Student: Which surface of the target, a GyrI-like domain-containing protein, does this 66-residue minibinder cover?

Target: MLELSDTCWRKLHSKKQTIPNRADMDFLIGLNDYSSWIPDKEKQPAFDYYSMAEVTSFSGIPKGMVIKELPASKYVVFHFRAESQDSLEPVADYIYKIWFPQSTCQLNESAKYDFAKYGEEADEEGKSQIEYWVPIL

Starting binder: MDLEFRFIADDDDDDEILLKVDSNGKMKFYIVDKNGKETEIDPNDPRLRNRSSIRFRGLLLPFLKN

Here is the predicted structure of the unmutated complex.
Amino acid sequence: MLELSDTCWRKLHSKKQTIPNRADMDFLIGLNDYSSWIPDKEKQPAFDYYSMAEVTSFSGIPKGMVIKELPASKYVVFHFRAESQDSLEPVADYIYKIWFPQSTCQLNESAKYDFAKYGEEADEEGKSQIEYWVPIL
Amino acid sequence: MDLEFRFIADDDDDDEILLKVDSNGKMKFYIVDKNGKETEIDPNDPRLRNRSSIRFRGLLLPFLKN
């Protein structure tokens, strides 16, 4: 259970050299998909996790890969540096619980996902560039 | 145990914003000036709130099936 995201990343890293038409060679994407979550009162959301590499076209996608298309949407984006293995839960807590309530942005609740882009190069301190993307209206 | 997240200004500001999270999960926010001096700020400080950008994108995302 706890190792599902690690397995996704290991599989992606083993195959990423074979993915054609990458939109950004410097970043990989980890997506939280809440679309299967059925809200119970005060229960924590259930989500699926995907590790992905953005492409400009699905042409030549390797056998065994599935296609997820996120439609054109508006996002608020938070850019920070952190250890790539560290949980982003504190950043998500800040964004959803503190930033959004005080902002003029409206969360796009029908989208049911958010994602992080992880820079593949670590800086001199061993930290990765990370962008946290949240759909908005 | 302790986590650090260093928010970066996209356009204009040289100062970083540092989110520190202790082992109990308590969050504290700091402005970090160009000399590295950390000054604690309120989570609703306008300087922190201005560290986001707006993007409009569609994305094509292949992934590996389990």
């Amino acid at each position: 259970m706890l190792e599902l995201s690690d397995t996704c990343w290991r599989k992606l890293h083993s195959k990423k050299q074979t993915i054609p038409n990458r939109a950004d060679m410097d970043f990989l994407i980890g997506l939280n998909d809440y679309s299967s979550w059925i809200p119970d009162k005060e229960k924590q959301p259930a989500f699926d996790y995907y590790s992905m590499a953005e492409v400009t076209s699905f042409s030549g996608i390797p056998k065994g890969m599935v296609i997820k298309e996120l439609p054109a949407s508006k996002y608020v984006v938070f850019h920070f540096r952190a250890e790539s293995q560290d949980s982003l839960e504190p950043v998500a807590d800040y964004i959803y619980k503190i930033w959004f309530p005080q902002s003029t942005c409206q969360l796009n609740e029908s989208a049911k996902y958010d994602f992080a882009k992880y820079g593949e190069e670590a800086d001199e301190e061993g930290k990765s560039q990370i962008e946290y993307w949240v759909p908005i209206l | 145990m302790d986590l650090e997240f260093r928010f970066i200004a996209d356009d204009d500001d040289d100062d970083e914003i540092l989110l520190k999270v202790d082992s109990n999960g308590k969050m504290k926010f700091y402005i970090v000036d160009k000399n590295g001096k950390e000054t604690e700020i309120d989570p609703n400080d306008p300087r922190l709130r201005n560290r986001s950008s707006i993007r409009f994108r569609g994305l094509l995302l292949p992934f590996l099936k389990n």

Tutor: It follows the target's strands from V66 to R81 and covers a helical face around P90 and Y94. Every structure and binding outcome here is computed, not measured. Each mutant is compared with the parent sequence, the best binder so far.

Student: How would R51M+L59F change the interaction?

Tutor: It would greatly weaken predicted binding, leaving no reliable pose. Binder R51 only grazes the target, but L59 nestles against target L70, Y75 and F115. A ring may crowd that site, though neither mutation is isolated.

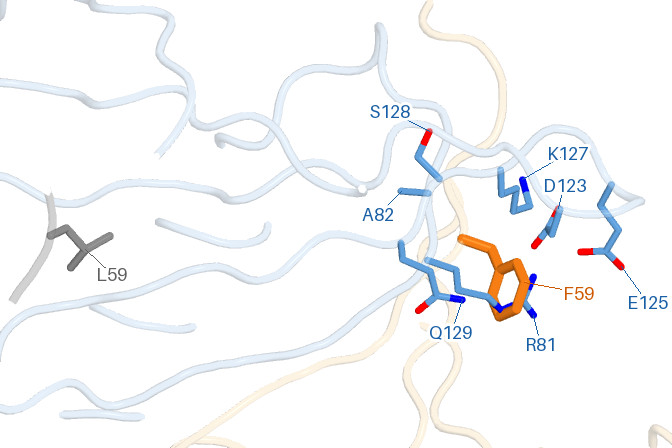
L59F overlaid on the parent pose near target R81, K127 and Q129, with the old side chain gray, the new orange and target residues blue. The close-ups each come from a single predicted structure, whose polar contacts are dashed; only those that persist from model to model count as bonds in the text.

Student: After L19Y+R51S, does binding go down?

Tutor: Yes, predicted binding falls sharply, with no dependable placement. Both original residues only skim the target, so their contacts don't explain it.

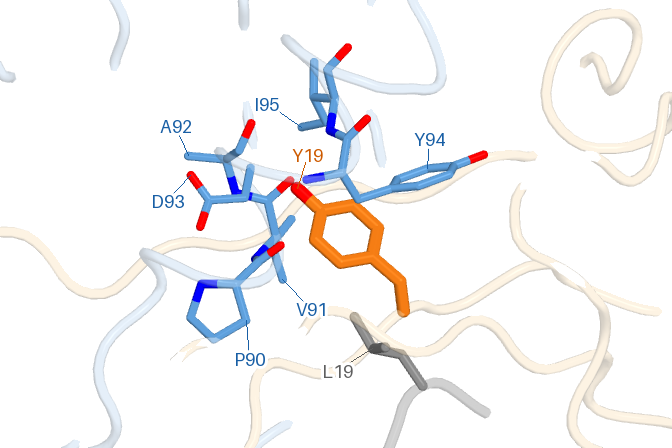
L19Y overlaid on the parent pose near target P90, V91 and Y94.

Student: Does L48I+K65L leave binding unchanged?

Tutor: No, modelled binding drops steeply and the pose becomes uncertain. Binder L48 rests on target Y94, and binder K65 on target V66. Isoleucine may strain the short helix, or losing lysine may matter.

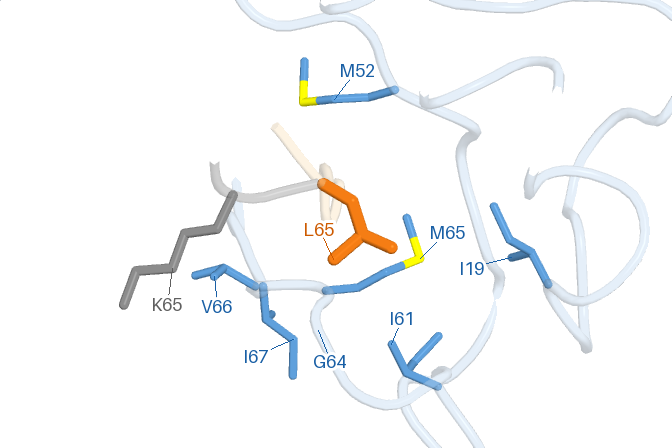
K65L overlaid on the parent pose near target M65 and V66.

Student: Is F7T+F56V likely to strengthen binding?

Tutor: No, it is predicted to weaken it greatly, with no trustworthy pose. Binder F7 covers target F80 and V91, while binder F56 lies along target A72 to K74. Smaller side chains probably sacrifice that packing.

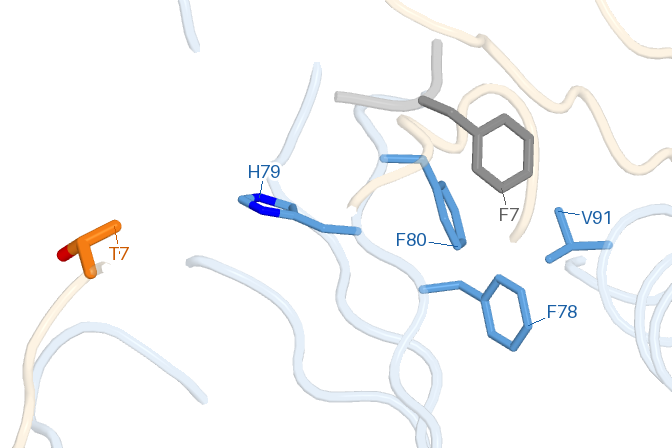
F7T overlaid on the parent pose near target F78, F80 and V91.

Student: Say whether F7Y+L59M raises binding.

Tutor: It doesn't; predicted binding is far lower, and placement is unresolved. Tyrosine brings a hydroxyl toward nonpolar target F80 and V91, while flexible methionine replaces a well-packed leucine. Either could be costly.

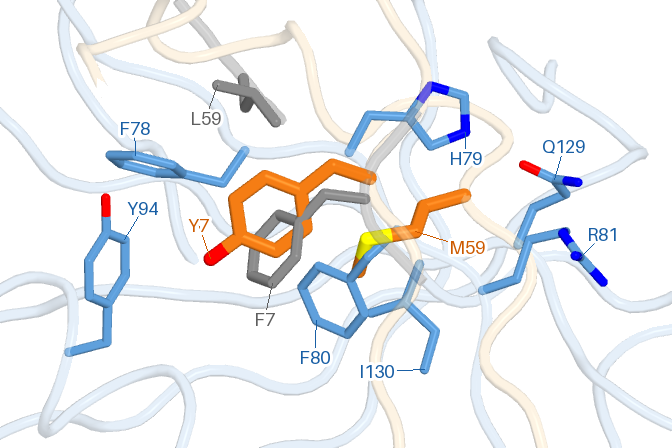
F7Y+L59M overlaid on the parent pose near target F80, Y94 and Q129.

Student: How would L3K+R6Y change the interaction?

Tutor: It would severely weaken the modelled interaction, leaving no clear pose. Binder L3 touches target D86, and binder R6 pairs backbones with target R81. Both charge changes look reasonable, so these contacts offer little explanation.

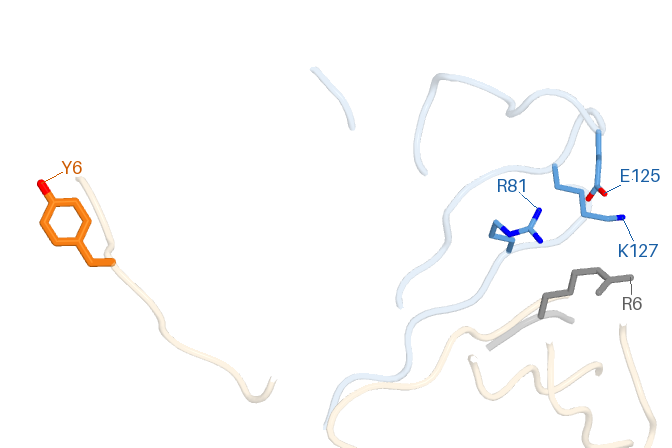
R6Y overlaid on the parent pose near target R81, E125 and K127.

Student: Does binding fall after S53I+L59M?

Tutor: Yes, predicted binding falls. Binder position 53 trades its backbone hydrogen bond with target V77 for packing against target C105 and I136, possibly disturbing strand pairing. Binder M59 keeps most of leucine's contacts but loses target Y75.

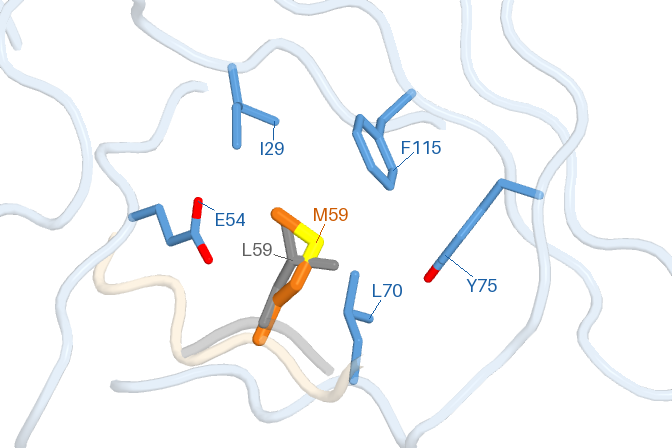
L59M beside target L70, Y75 and F115.

Student: Does R6E+I8T leave binding unchanged?

Tutor: No, computed binding plunges, without a credible pose. Glutamate might attract target R81, but threonine makes binder position 8, which lies against target H79 and R81, smaller and more polar. Their effects can't be separated.

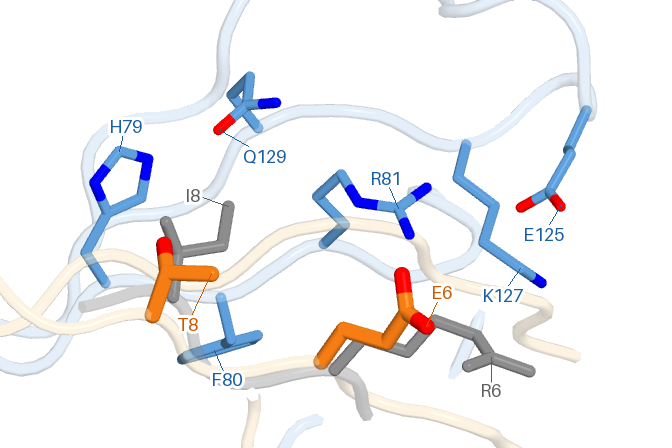
R6E+I8T overlaid on the parent pose near target H79 and R81.

Student: Is R6Y+P62V likely to strengthen binding?

Tutor: Yes, predicted binding improves, making this the parent sequence. Binder Y6 keeps the backbone bond to target R81, removes a like-charge pairing and reaches target K127. Unlike proline, binder V62 has a backbone NH; it bonds with target A53 and adds packing against target I19 and F58. Either mutation may help, and L3K now looks the likelier cause of the L3K+R6Y loss.

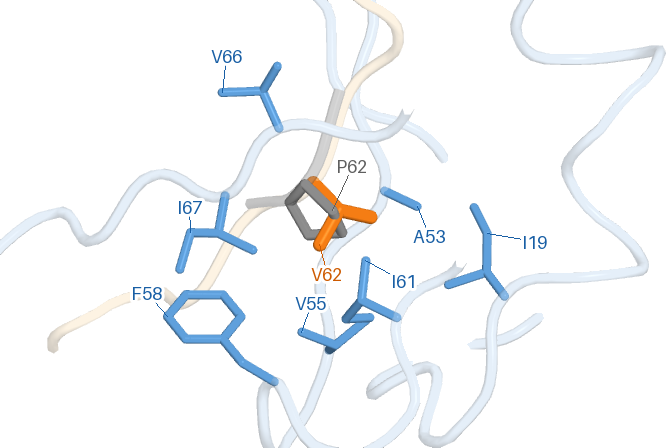
P62V among target I19, A53, V55 and F58.

Student: Say whether R55S+V62P raises binding.

Tutor: It doesn't; it lowers predicted binding. Restoring proline removes the bond to target A53, while serine loses packing against target V77. Both losses plausibly contribute.

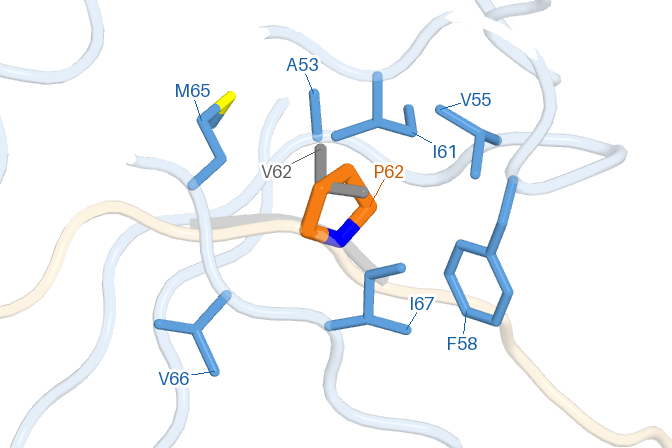
V62P beside target A53, V55 and I61.

Student: How would R55L+V62M change the interaction?

Tutor: It is expected to change little, so the parent sequence stays. Binder L55 still touches target V77 and W133, and binder M62 retains the bond to target A53. Packing and backbone pairing seem more important here than exact identity.

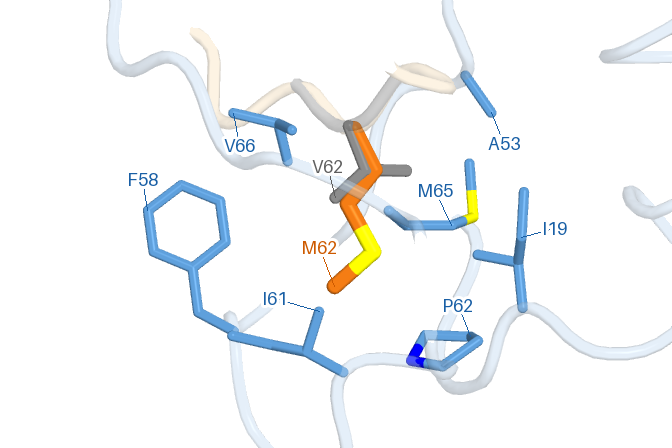
V62M beside target A53, F58 and I61.

Student: After P43E+F56Y, does binding go down?

Tutor: No, predicted binding goes up instead, and this becomes the parent sequence. Binder E43 settles against target I98, which proline only brushes. Binder Y56 keeps the ring's contacts with target A72 to K74, and its hydroxyl may suit those partly polar surroundings. Neither earns sole credit.

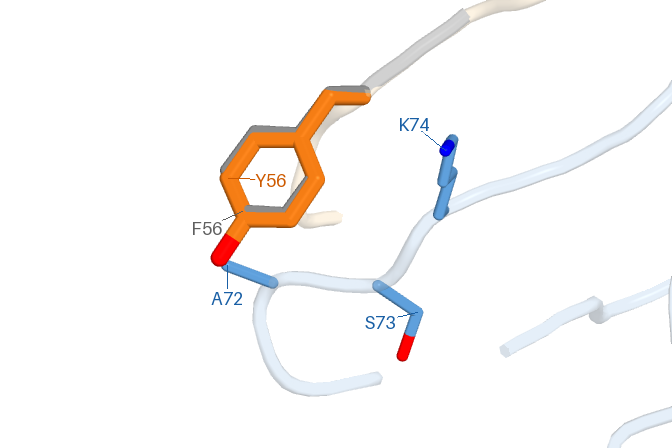
F56Y beside target A72, S73 and K74.

Student: Does R57T+L64P leave binding unchanged?

Tutor: Yes, predicted binding is roughly unchanged, and neither is kept. Binder T57 loses the salt bridge to target E54 but also the like-charge pairing with target K117. Binder P64 adds contact with target L12, and binder R55 gains a bridge to target E131. These changes may cancel.

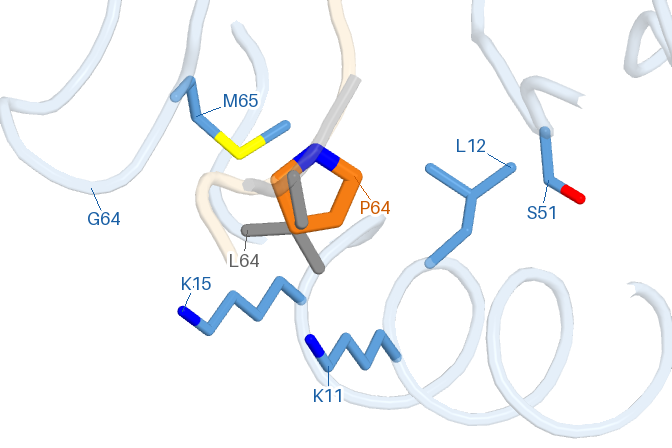
L64P beside target K11, L12, K15 and M65.

Student: Is N44T+L64P likely to strengthen binding?

Tutor: No, it is expected to weaken it. Binder T44 loses asparagine's hydrogen bond to target Q102, and binder P64 now scarcely reaches target K11 and M65. Proline's fit apparently depends on context, so N44T can't take all the blame.

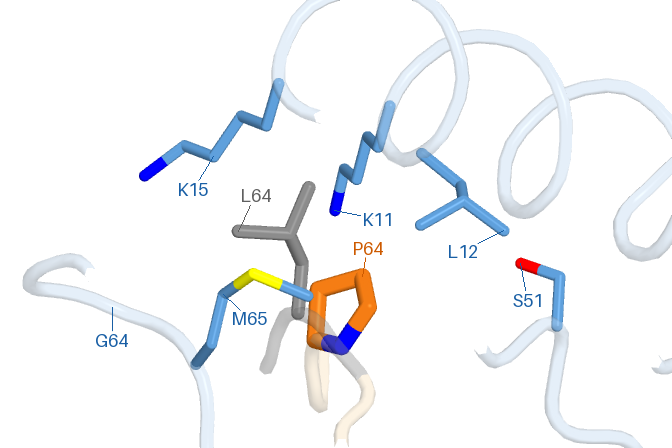
L64P near target K11, G64 and M65.

Student: Say whether E16D+L48F raises binding.

Tutor: It doesn't; modelled binding declines. Binder D16, perhaps too short, loses the salt bridge to target R81. Binder position 48 swaps a backbone hydrogen bond to target Y94 for packing, and binder N44 loses its bond to target Q102.

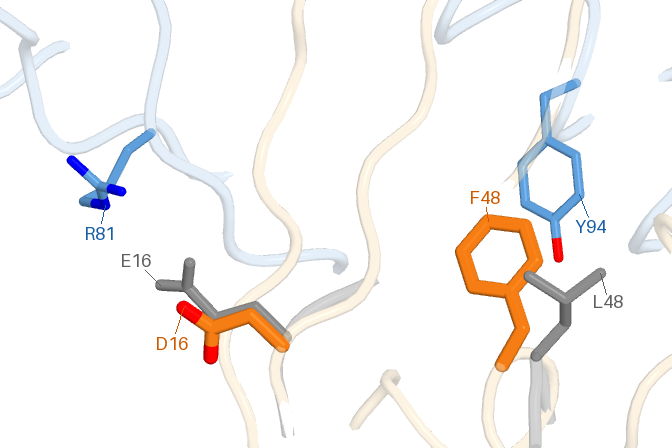
E16D+L48F with target R81 and Y94.

Student: How would I8P+D22N change the interaction?

Tutor: It likely wouldn't change predicted binding, so the parent sequence stays. Binder P8 still touches target H79 but loses the backbone bond to it and the packing against target R81. Binder position 22 has no lasting contact either way. A salt bridge gained between binder R55 and target E131 may compensate.

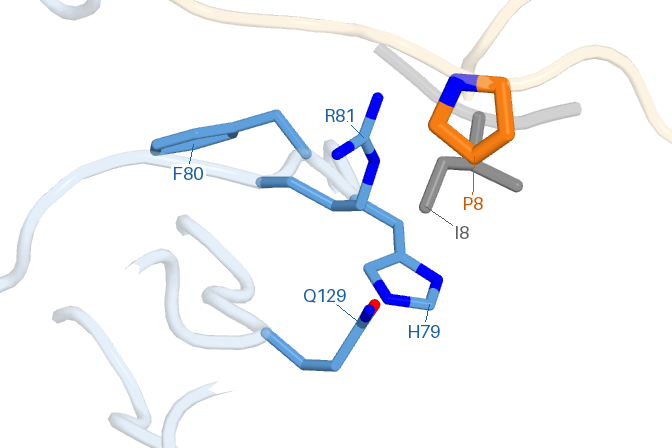
I8P beside target H79, F80 and R81.

Student: Which design comes out best overall?

Tutor: The one carrying R6Y+P43E+F56Y+P62V, predicted to bind far better than the start, with a confidently modelled interface.

Final binder: MDLEFYFIADDDDDDEILLKVDSNGKMKFYIVDKNGKETEIDENDPRLRNRSSIRYRGLLLVFLKN

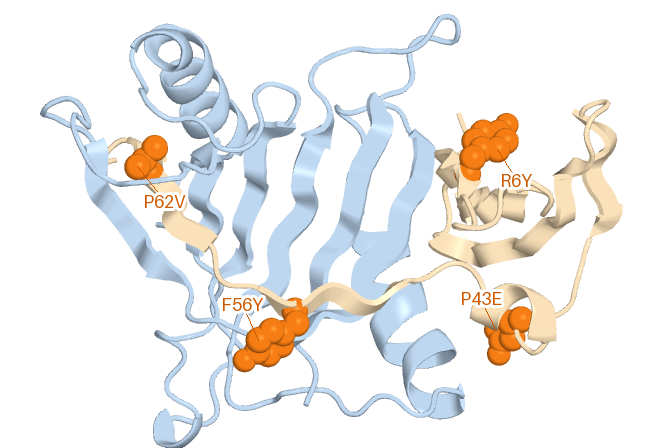
The final complex, with the target pale blue, the binder pale orange and side chains differing from the start as orange spheres.

Student: What does this target want from a binder?

Tutor: The predictions favor strands that pair with its backbone, through binder positions 6, 53, 55, 57 and 59 to 63. They favor hydrophobic binder F5 and F7 against target F80 and V91, and a nonpolar run from binder L59 to L64. Binder position 62 suits valine or methionine, which can bond to target A53. Tyrosine fits binder positions 6 and 56, glutamate fits 43, and 55 accepts arginine or leucine. Binder E16 and N44 supply polar links to target R81 and Q102.

Because the mutations come in pairs, single-position advice remains inference. Still, the predictions argue against proline at binder position 62, shortening 16 or 55, isoleucine at 53, and replacing F7 or L59.